# Redesigning a minibinder for a SiaC family protein

Our target is a SiaC family regulatory phosphoprotein domain-containing protein from Campylobacterales.

Target sequence: MNLFHMEQTKFTPEVFLDPEKMEMKFIGKSYPENAFEFYMPILDWIHEFFQKKNHETIKVNFEIVYFNSSSSKVFFDIFDLFEEAQADGSHIVINWIYDSDNDTAEEAGEDFRDDFENLTINLIGK

Starting binder: SRERERLLRVMGFLARRVARNPTPETIRDVIEVIEQLIREEKDEDFREIARQFLEFLRRELAAVQ

Modelled complex:
Amino acid sequence: MNLFHMEQTKFTPEVFLDPEKMEMKFIGKSYPENAFEFYMPILDWIHEFFQKKNHETIKVNFEIVYFNSSSSKVFFDIFDLFEEAQADGSHIVINWIYDSDNDTAEEAGEDFRDDFENLTINLIGK
Amino acid sequence: SRERERLLRVMGFLARRVARNPTPETIRDVIEVIEQLIREEKDEDFREIARQFLEFLRRELAAVQ
Repeated sequence: MNLFHMEQTKFTPEVFLDPEKMEMKFIGKSYPENAFEFYMPILDWIHEFFQKKNHETIKVNFEIVYFNSSSSKVFFDIFDLFEEAQADGSHIVINWIYDSDNDTAEEAGEDFRDDFENLTINLIGK
Repeated sequence: SRERERLLRVMGFLARRVARNPTPETIRDVIEVIEQLIREEKDEDFREIARQFLEFLRRELAAVQ
């Protein structure tokens, strides 16, 4: 599989998916006009990755400052894929990184952690 | 079904999102997501629950405008 990279825009995050280093990064803001269209190739990549590379340790960083409700639904779908991969034997460590004065981002991370009790979701205030 | 349970969990997450930040923008954003789910899903039991949630969201939107 090839490295997947999308540059950050004003309305969409930087996405960096590295199949060799077993790292995934989502950084910035997520207010795409069509979240399905923006995230579909990302979801396809992640699904293919876990089809090919089970039983690995994967580090995933979310550093999302702001995101809309359709993006939050997509993040929920991404975390569902991570739960499936763990059930298949992968080990996934998720870092939810937020500015310490951003209560909304912290609370969103807490909500995801509560909804996905079987995932390791580290809340990292900076 | 498991898919129904997953979609109900998604709606619960979105409900919590509104409860934490009940601005017109947030409520409208969630309404659009729920409307899309109703259009896409064929499970009538889920669609009926989603319509009830949508009706609640529309009342909340009216209350904060």

Every structure here is a prediction, and every verdict on binding is computed from those structures rather than measured.

## Trial 1: V33K and E40Q

Together, V33K and E40Q are predicted to severely compromise affinity. In the starting design, Val33 on the binder's second helix rests against the target's Ser69, Ser70 and Lys73, while the binder's Glu40 has no lasting partner. The variant cannot be placed reliably on the target. Putting a lysine beside the target's own lysine looks like the trouble, though we cannot separate the swaps. We keep the starting design.

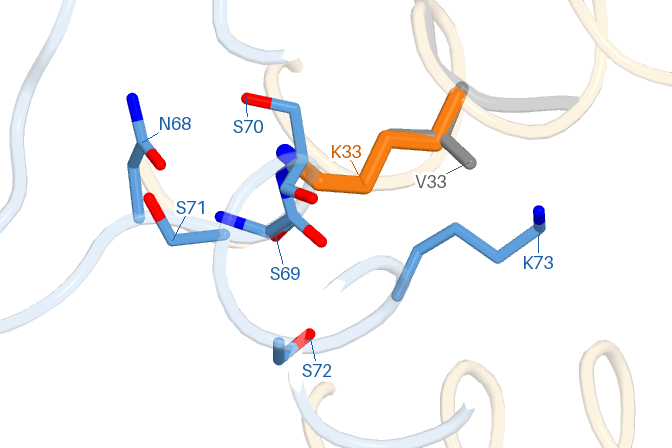
V33K overlaid on the earlier pose near target Ser69, Ser70 and Lys73, with the old side chain gray, the new one orange and target residues blue. These views use one predicted model apiece and draw its polar contacts as dashes; the discussion ignores those that don't recur across predictions.

## Trial 2: R20Q

With R20Q present, we expect the binder's hold to loosen. Arg20, on its first helix, forms salt bridges with the target's Glu107 and Asp111. Glutamine still touches Glu107 and hydrogen-bonds to Asp111, but it has no charge to offer, and the binder's Arg17 also loses touch with target Ser69. This acidic patch seems to want a positive partner, so Arg20 stays.

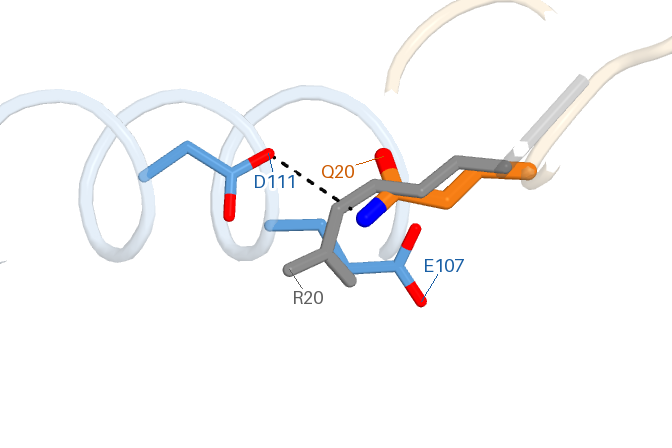
R20Q beside target Glu107 and Asp111.

## Trial 3: F13Y and R20N

Following F13Y and R20N, the binder is predicted to bind less tightly. Its Phe13, in the middle of the first helix, lies against target Phe76, Asp111 and Phe112. Tyrosine, with its polar hydroxyl, gives up Phe112 and picks up Ser72. The binder's Asn20, meanwhile, offers only a hydrogen bond to target Glu107 in place of the salt bridges. We have just seen that losing this charge can hurt, so the tyrosine's share is unclear. Neither swap is kept.

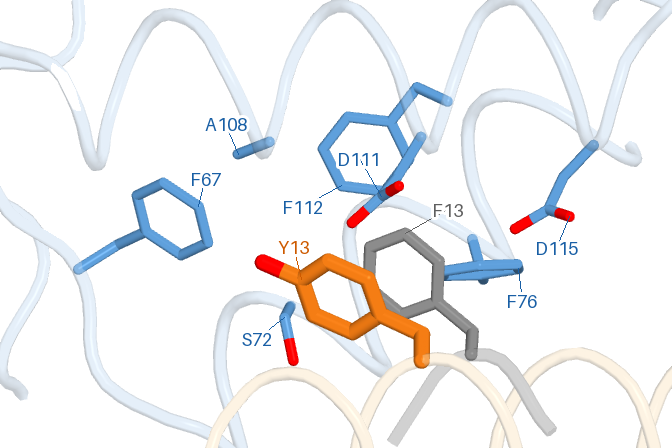
F13Y among target Ser72, Phe76, Asp111 and Phe112.

## Trial 4: D29E

From D29E, we expect essentially no effect on affinity. Asp29, on the binder's second helix, leans on target Ser69. The longer glutamate keeps the charge and hydrogen-bonds to that serine and its backbone. Notice that new hydrogen bonds need not bring a gain, perhaps because they only replace bonds to water. We stay with aspartate.

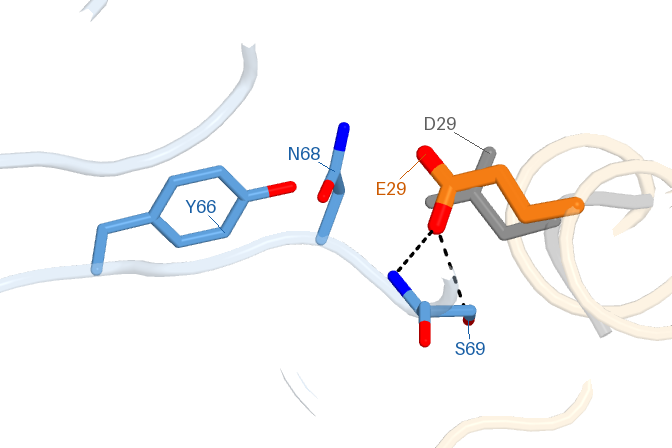
D29E near target Tyr66, Asn68 and Ser69.

## Trial 5: V33L

Now we make the swap V33L, and the predicted outcome is a large improvement in binding. Leucine keeps valine's contacts with target Ser69 and Ser70 but leaves Lys73. Around it, the interface shifts. The binder's Phe13 reaches target Phe67, and its Asp29 gains contact with Asn68 and a backbone hydrogen bond to Ser69. In exchange, binder Arg9 leaves target Phe76, and binder Arg17 leaves Ser69.

My reading is that the longer nonpolar side chain lets both helices seat better. This becomes the best design so far.

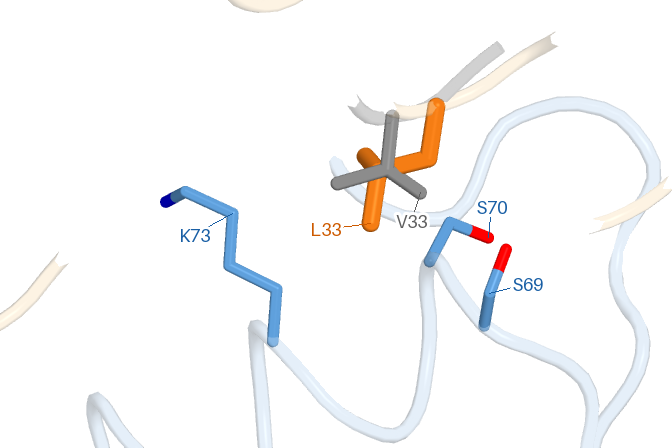
V33L beside target Ser69, Ser70 and Lys73.

## Trial 6: R17I and L33F

Think of R17I with L33F as a neutral edit for predicted binding. The binder's Arg17 lies against target Phe67 and hydrogen-bonds to its backbone, whereas isoleucine finds no consistent partner. The binder's Phe33 covers target Ser69 and Ser70 and extends to Lys73, though its neighbor Asp29 loses the backbone bond to Ser69. Either both swaps are tolerated or a gain offsets a loss. We keep Arg17 and Leu33.

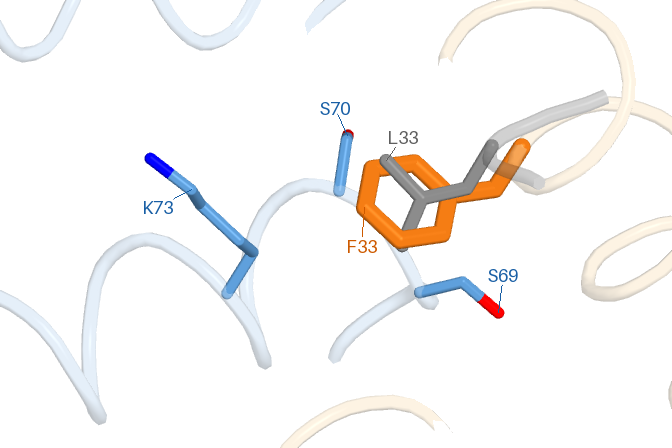
L33F beside target Ser69, Ser70 and Lys73.

## Trial 7: R9K and F13M

The pair R9K and F13M sharply compromises computed affinity. On the binder's first helix, Arg9 hydrogen-bonds to the backbone of target Asp115 and touches Phe116. The binder's Phe13 nestles among target Phe67, Ser72, Phe76, Asp111 and Phe112. With the swaps, no convincing complex emerges. Lysine preserves charge and methionine stays nonpolar, but each gives up a flat, rigid group, so shape may matter at either site. We discard both.

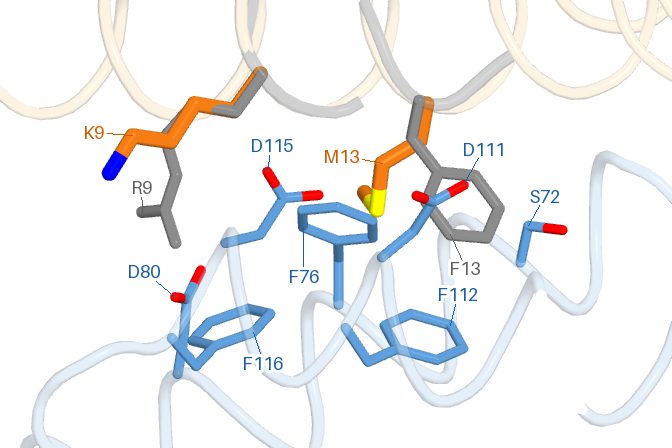
R9K and F13M overlaid on the earlier pose near target Phe76, Phe112, Asp115 and Phe116.

## Trial 8: R20M and L33K

With R20M and L33K in place, the binder's predicted hold loosens drastically. Methionine cannot make the salt bridges from binder Arg20 to target Glu107 and Asp111, and lysine brings a charge to where binder Leu33 covers target Ser69 and Ser70. The binding position becomes uncertain. Both swaps echo earlier setbacks, so either could be responsible, and neither goes forward.

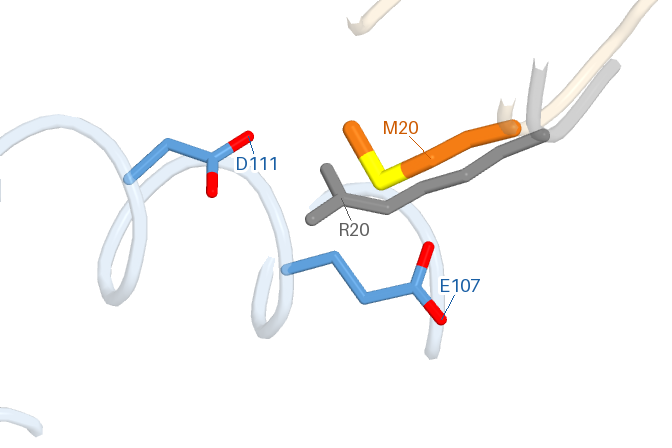
R20M overlaid on the earlier pose beside target Glu107 and Asp111.

## Trial 9: R6Q and N21H

After R6Q and N21H, the binder should bind more tightly, according to the prediction. Near the start of its first helix, Arg6 trades salt bridges with target Asp77 and Asp80 for a glutamine hydrogen bond to Asp80. In the loop after that helix, Asn21 has no regular partner, but histidine hydrogen-bonds to target Thr104 and Glu107. The binder's Phe13 also gains target Ala108, while its Leu37 leaves Lys73.

A new anchor in the loop is an appealing explanation, but the credit belongs to the pair. We carry both forward, with Leu33, as the best design so far.

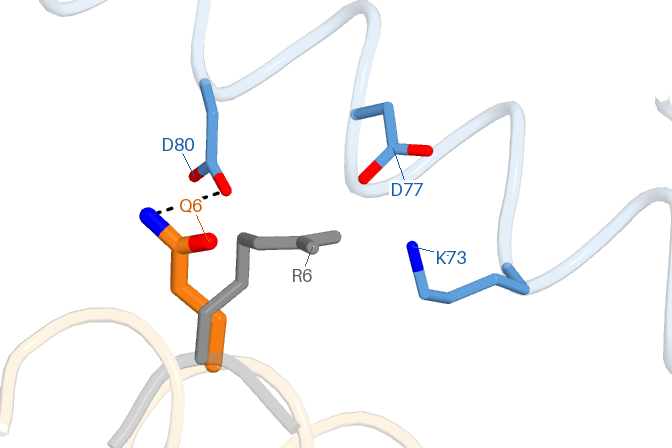
R6Q near target Lys73, Asp77 and Asp80.

## Trial 10: Q36Y and Q52E

For Q36Y with Q52E, the expected effect on affinity is negligible. The binder's Gln36, on the second helix, makes no persistent contact. Tyrosine there reaches the target's Phe36, which binder Leu33 now touches too. Position 52, on the binder's third helix, stays out of the interface either way. The added aromatic contact brings no evident benefit, so we leave both swaps behind.

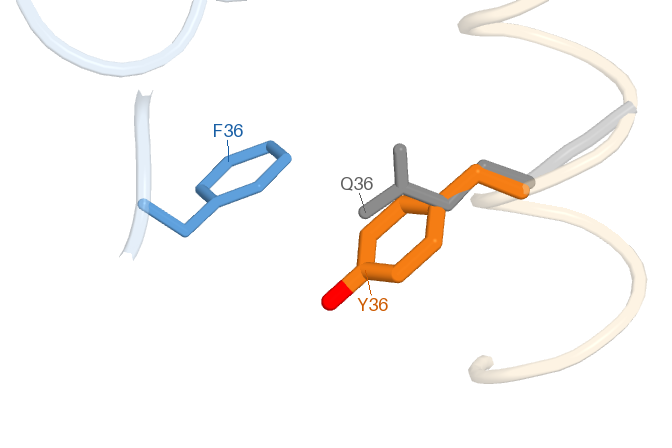
Q36Y beside target Phe36.

## Trial 11: V10A

We next change the binder by V10A, and the result is a steep decline in predicted binding. Val10, on the first helix, sits against target Lys73 and Phe76. With alanine, the binder adopts a different pose, and this position meets target Phe36 and Met40 instead. Valine's branched side chain probably fills a space that helps hold the helix in place. We keep it.

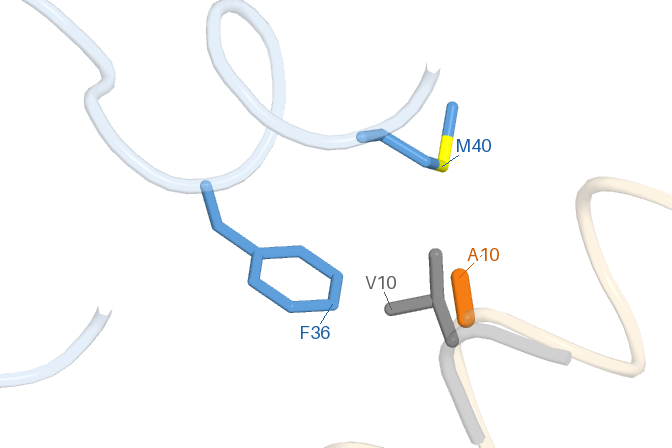
V10A near target Phe36 and Met40, with the old binder overlaid on the new pose.

## Trial 12: L14F and R16Y

Consider L14F with R16Y a major downgrade to modelled binding. Both sit on the binder's first helix, where Leu14 touches target Ser69 and Arg16 forms salt bridges with target Asp111 and Asp115. The variant has no dependable binding pose. Phenylalanine may crowd the serine, and tyrosine cannot supply the charge, but this trial does not tell us which matters more. Both are dropped.

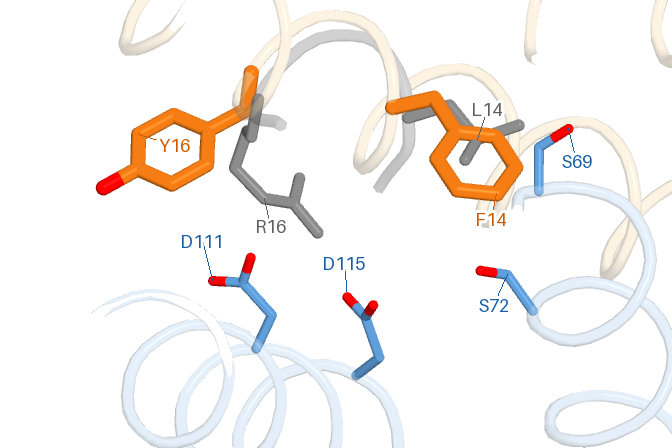
L14F and R16Y overlaid on the earlier pose near target Ser69, Asp111 and Asp115.

## Trial 13: E25R and D29E

Combining E25R and D29E is predicted to compromise affinity badly. On the binder's second helix, Glu25 only grazes target Tyr66, and arginine merely brushes Tyr31 and Tyr66. The bigger difference is at binder Asp29, which by now lies against target Asn68 and is closely hydrogen-bonded to Ser69. Glutamate loses those bonds and hardly reaches either residue.

Remember that D29E was neutral in the starting design. The fit here may since have become more exacting, or the charge reversal at 25 may be responsible. We keep neither.

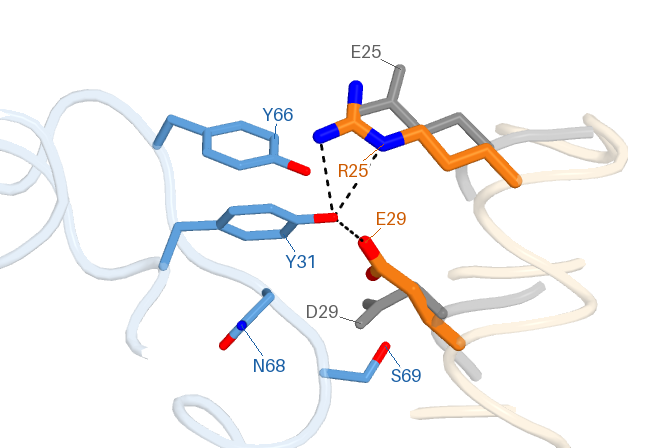
E25R and D29E near target Tyr31, Tyr66, Asn68 and Ser69.

## Trial 14: E3A

Given E3A, we expect the binder's grip to hold about steady. Neither glutamate nor alanine at this early position in the first helix engages the target, and both suit a helix, so there is presumably little to gain or lose. The best design so far is unchanged.

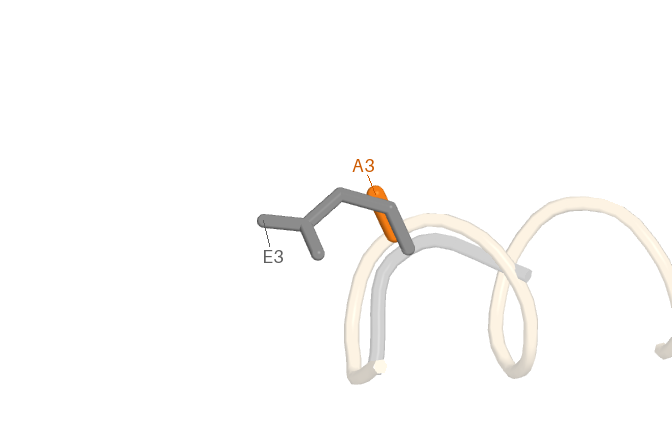
E3A, with no target residue close enough to be drawn.

## Trial 15: R16W and H21F

Following R16W and H21F, the binder is predicted to bind far less tightly. Its Arg16 pairs with target Asp111 and Asp115, and its His21 hydrogen-bonds to target Thr104 and Glu107. Tryptophan lacks the charge, phenylalanine's ring cannot make those bonds, and no trustworthy pose is found. Nonpolar bulk seems a poor match for this acidic stretch, although the two effects remain entangled. We drop both.

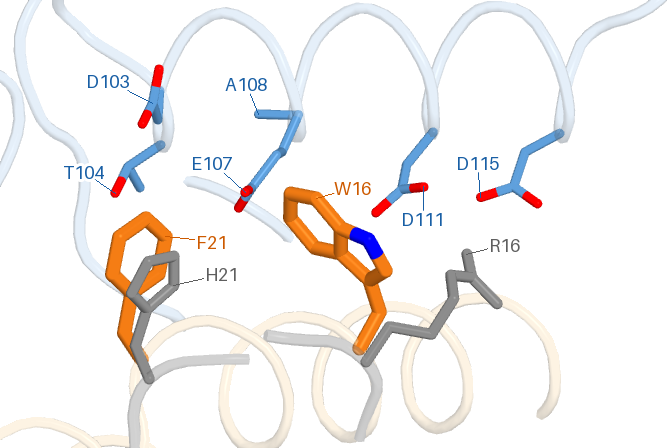
R16W and H21F overlaid on the earlier pose near target Thr104, Glu107, Asp111 and Asp115.

## Trial 16: R16N

The predicted effect of R16N on affinity is strongly detrimental. Short, neutral asparagine cannot reproduce the salt bridges from binder Arg16 to target Asp111 and Asp115, and the binder no longer settles convincingly on the target. Here the position changes alone, and without added bulk. That suggests the missing charge and reach could also account for the tyrosine and tryptophan results. Arg16 stays.

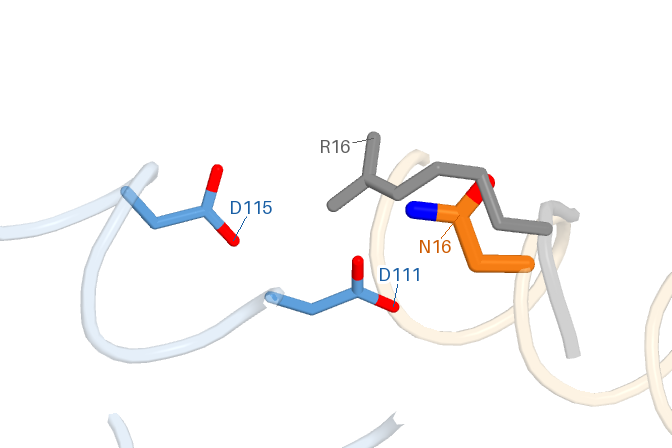
R16N overlaid on the earlier pose beside target Asp111 and Asp115.

## Trial 17: R17E

We make the swap R17E, and computed binding declines sharply. Glutamate cannot donate the hydrogen bond that binder Arg17 gives to the backbone of target Phe67, and the pose becomes unreliable. Yet isoleucine also lacked that bond and was tolerated alongside L33F. The likelier problem, then, is a negative charge close to an already acidic part of the target. We retain arginine.

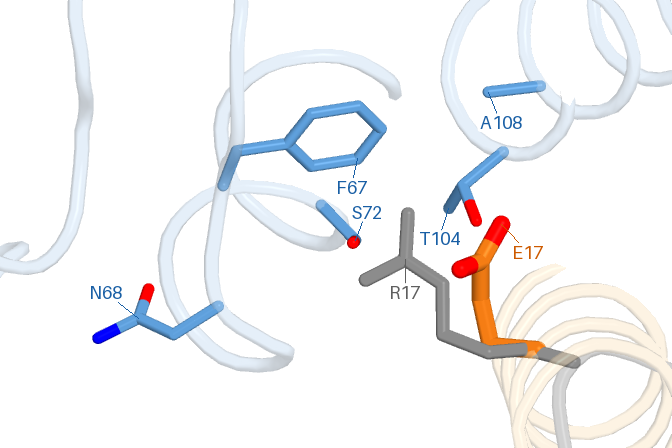
R17E overlaid on the earlier pose near target Phe67, Asn68 and Thr104.

## Trial 18: H21F and L33V

Think of H21F with L33V as a large downgrade to predicted binding. In the binder's loop, phenylalanine touches target Thr104 but loses histidine's hydrogen bonds to Thr104 and Glu107. Valine still meets target Ser69 and Ser70, as leucine does. The binder's Arg20 gains a salt bridge to target Glu107, while its Phe13 loses Ala108. We already saw leucine outperform valine, so the whole decline cannot be pinned on the loop. Neither swap is kept.

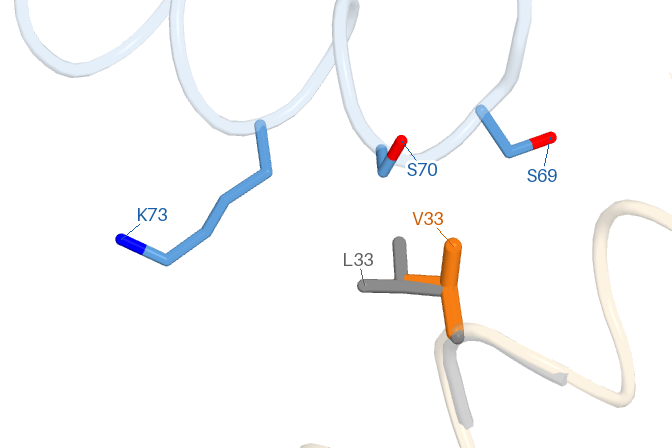
L33V beside target Ser69, Ser70 and Lys73.

## Trial 19: V10K and R17K

The V10K and R17K swaps are expected to compromise affinity heavily. The binder's Val10 fits against target Lys73 and Phe76, so lysine there would put a charge beside both a like charge and an aromatic ring. At binder position 17, lysine keeps arginine's charge but may not reproduce its hold on target Phe67. No credible pose results. Given the sensitivity to alanine, I suspect position 10, though this pair cannot prove it. We discard both.

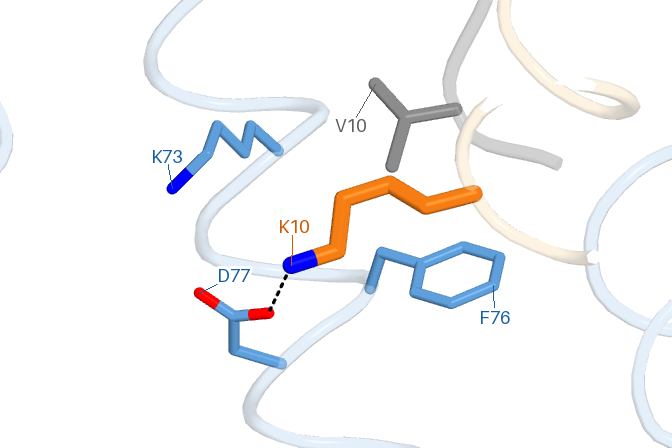
V10K near target Lys73, Phe76 and Asp77.

## What this target wants from a binder

The best design overall comes from trial 9 and carries R6Q, N21H and V33L. It is predicted to bind far better than the starting design, with a confidently modelled interface.

Final binder: SREREQLLRVMGFLARRVARHPTPETIRDVIELIEQLIREEKDEDFREIARQFLEFLRRELAAVQ

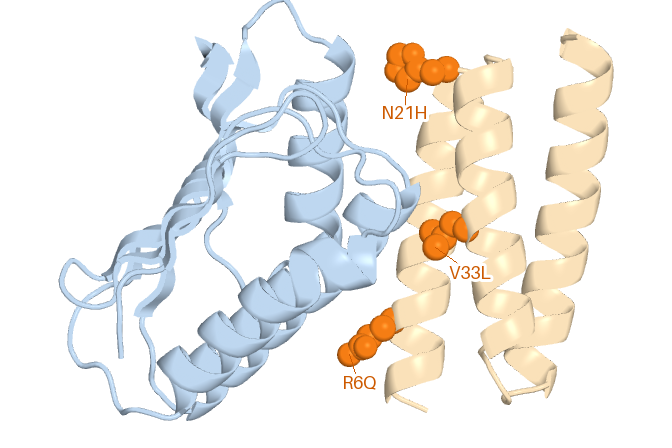
The final complex, with the target pale blue, the binder pale orange and the side chains that differ from the start as orange spheres.

The predictions favor a nonpolar center on the binder's first helix, with Val10 against target Lys73 and Phe76, and Phe13 among target Phe67, Phe76 and Phe112. Beside that center, they favor arginines at binder positions 16 and 20, facing the target's acidic Glu107, Asp111 and Asp115. Binder Arg9, Leu14 and Arg17 are worth retaining, although only Arg17 was changed alone.

On the binder's second helix, the predictions favor leucine at 33, over target Ser69 and Ser70, with Asp29 hydrogen-bonding to Ser69. At the edges, they favor binder Gln6 and His21 as a pair, hydrogen-bonding to target Asp80 and to Thr104 and Glu107, respectively.

They argue against shrinking binder position 10, removing the charge at 16 or 20, or placing an acid at 17. Lysine at 10 or 33 and phenylalanine at 21 also look best avoided, though each was tried only alongside another swap.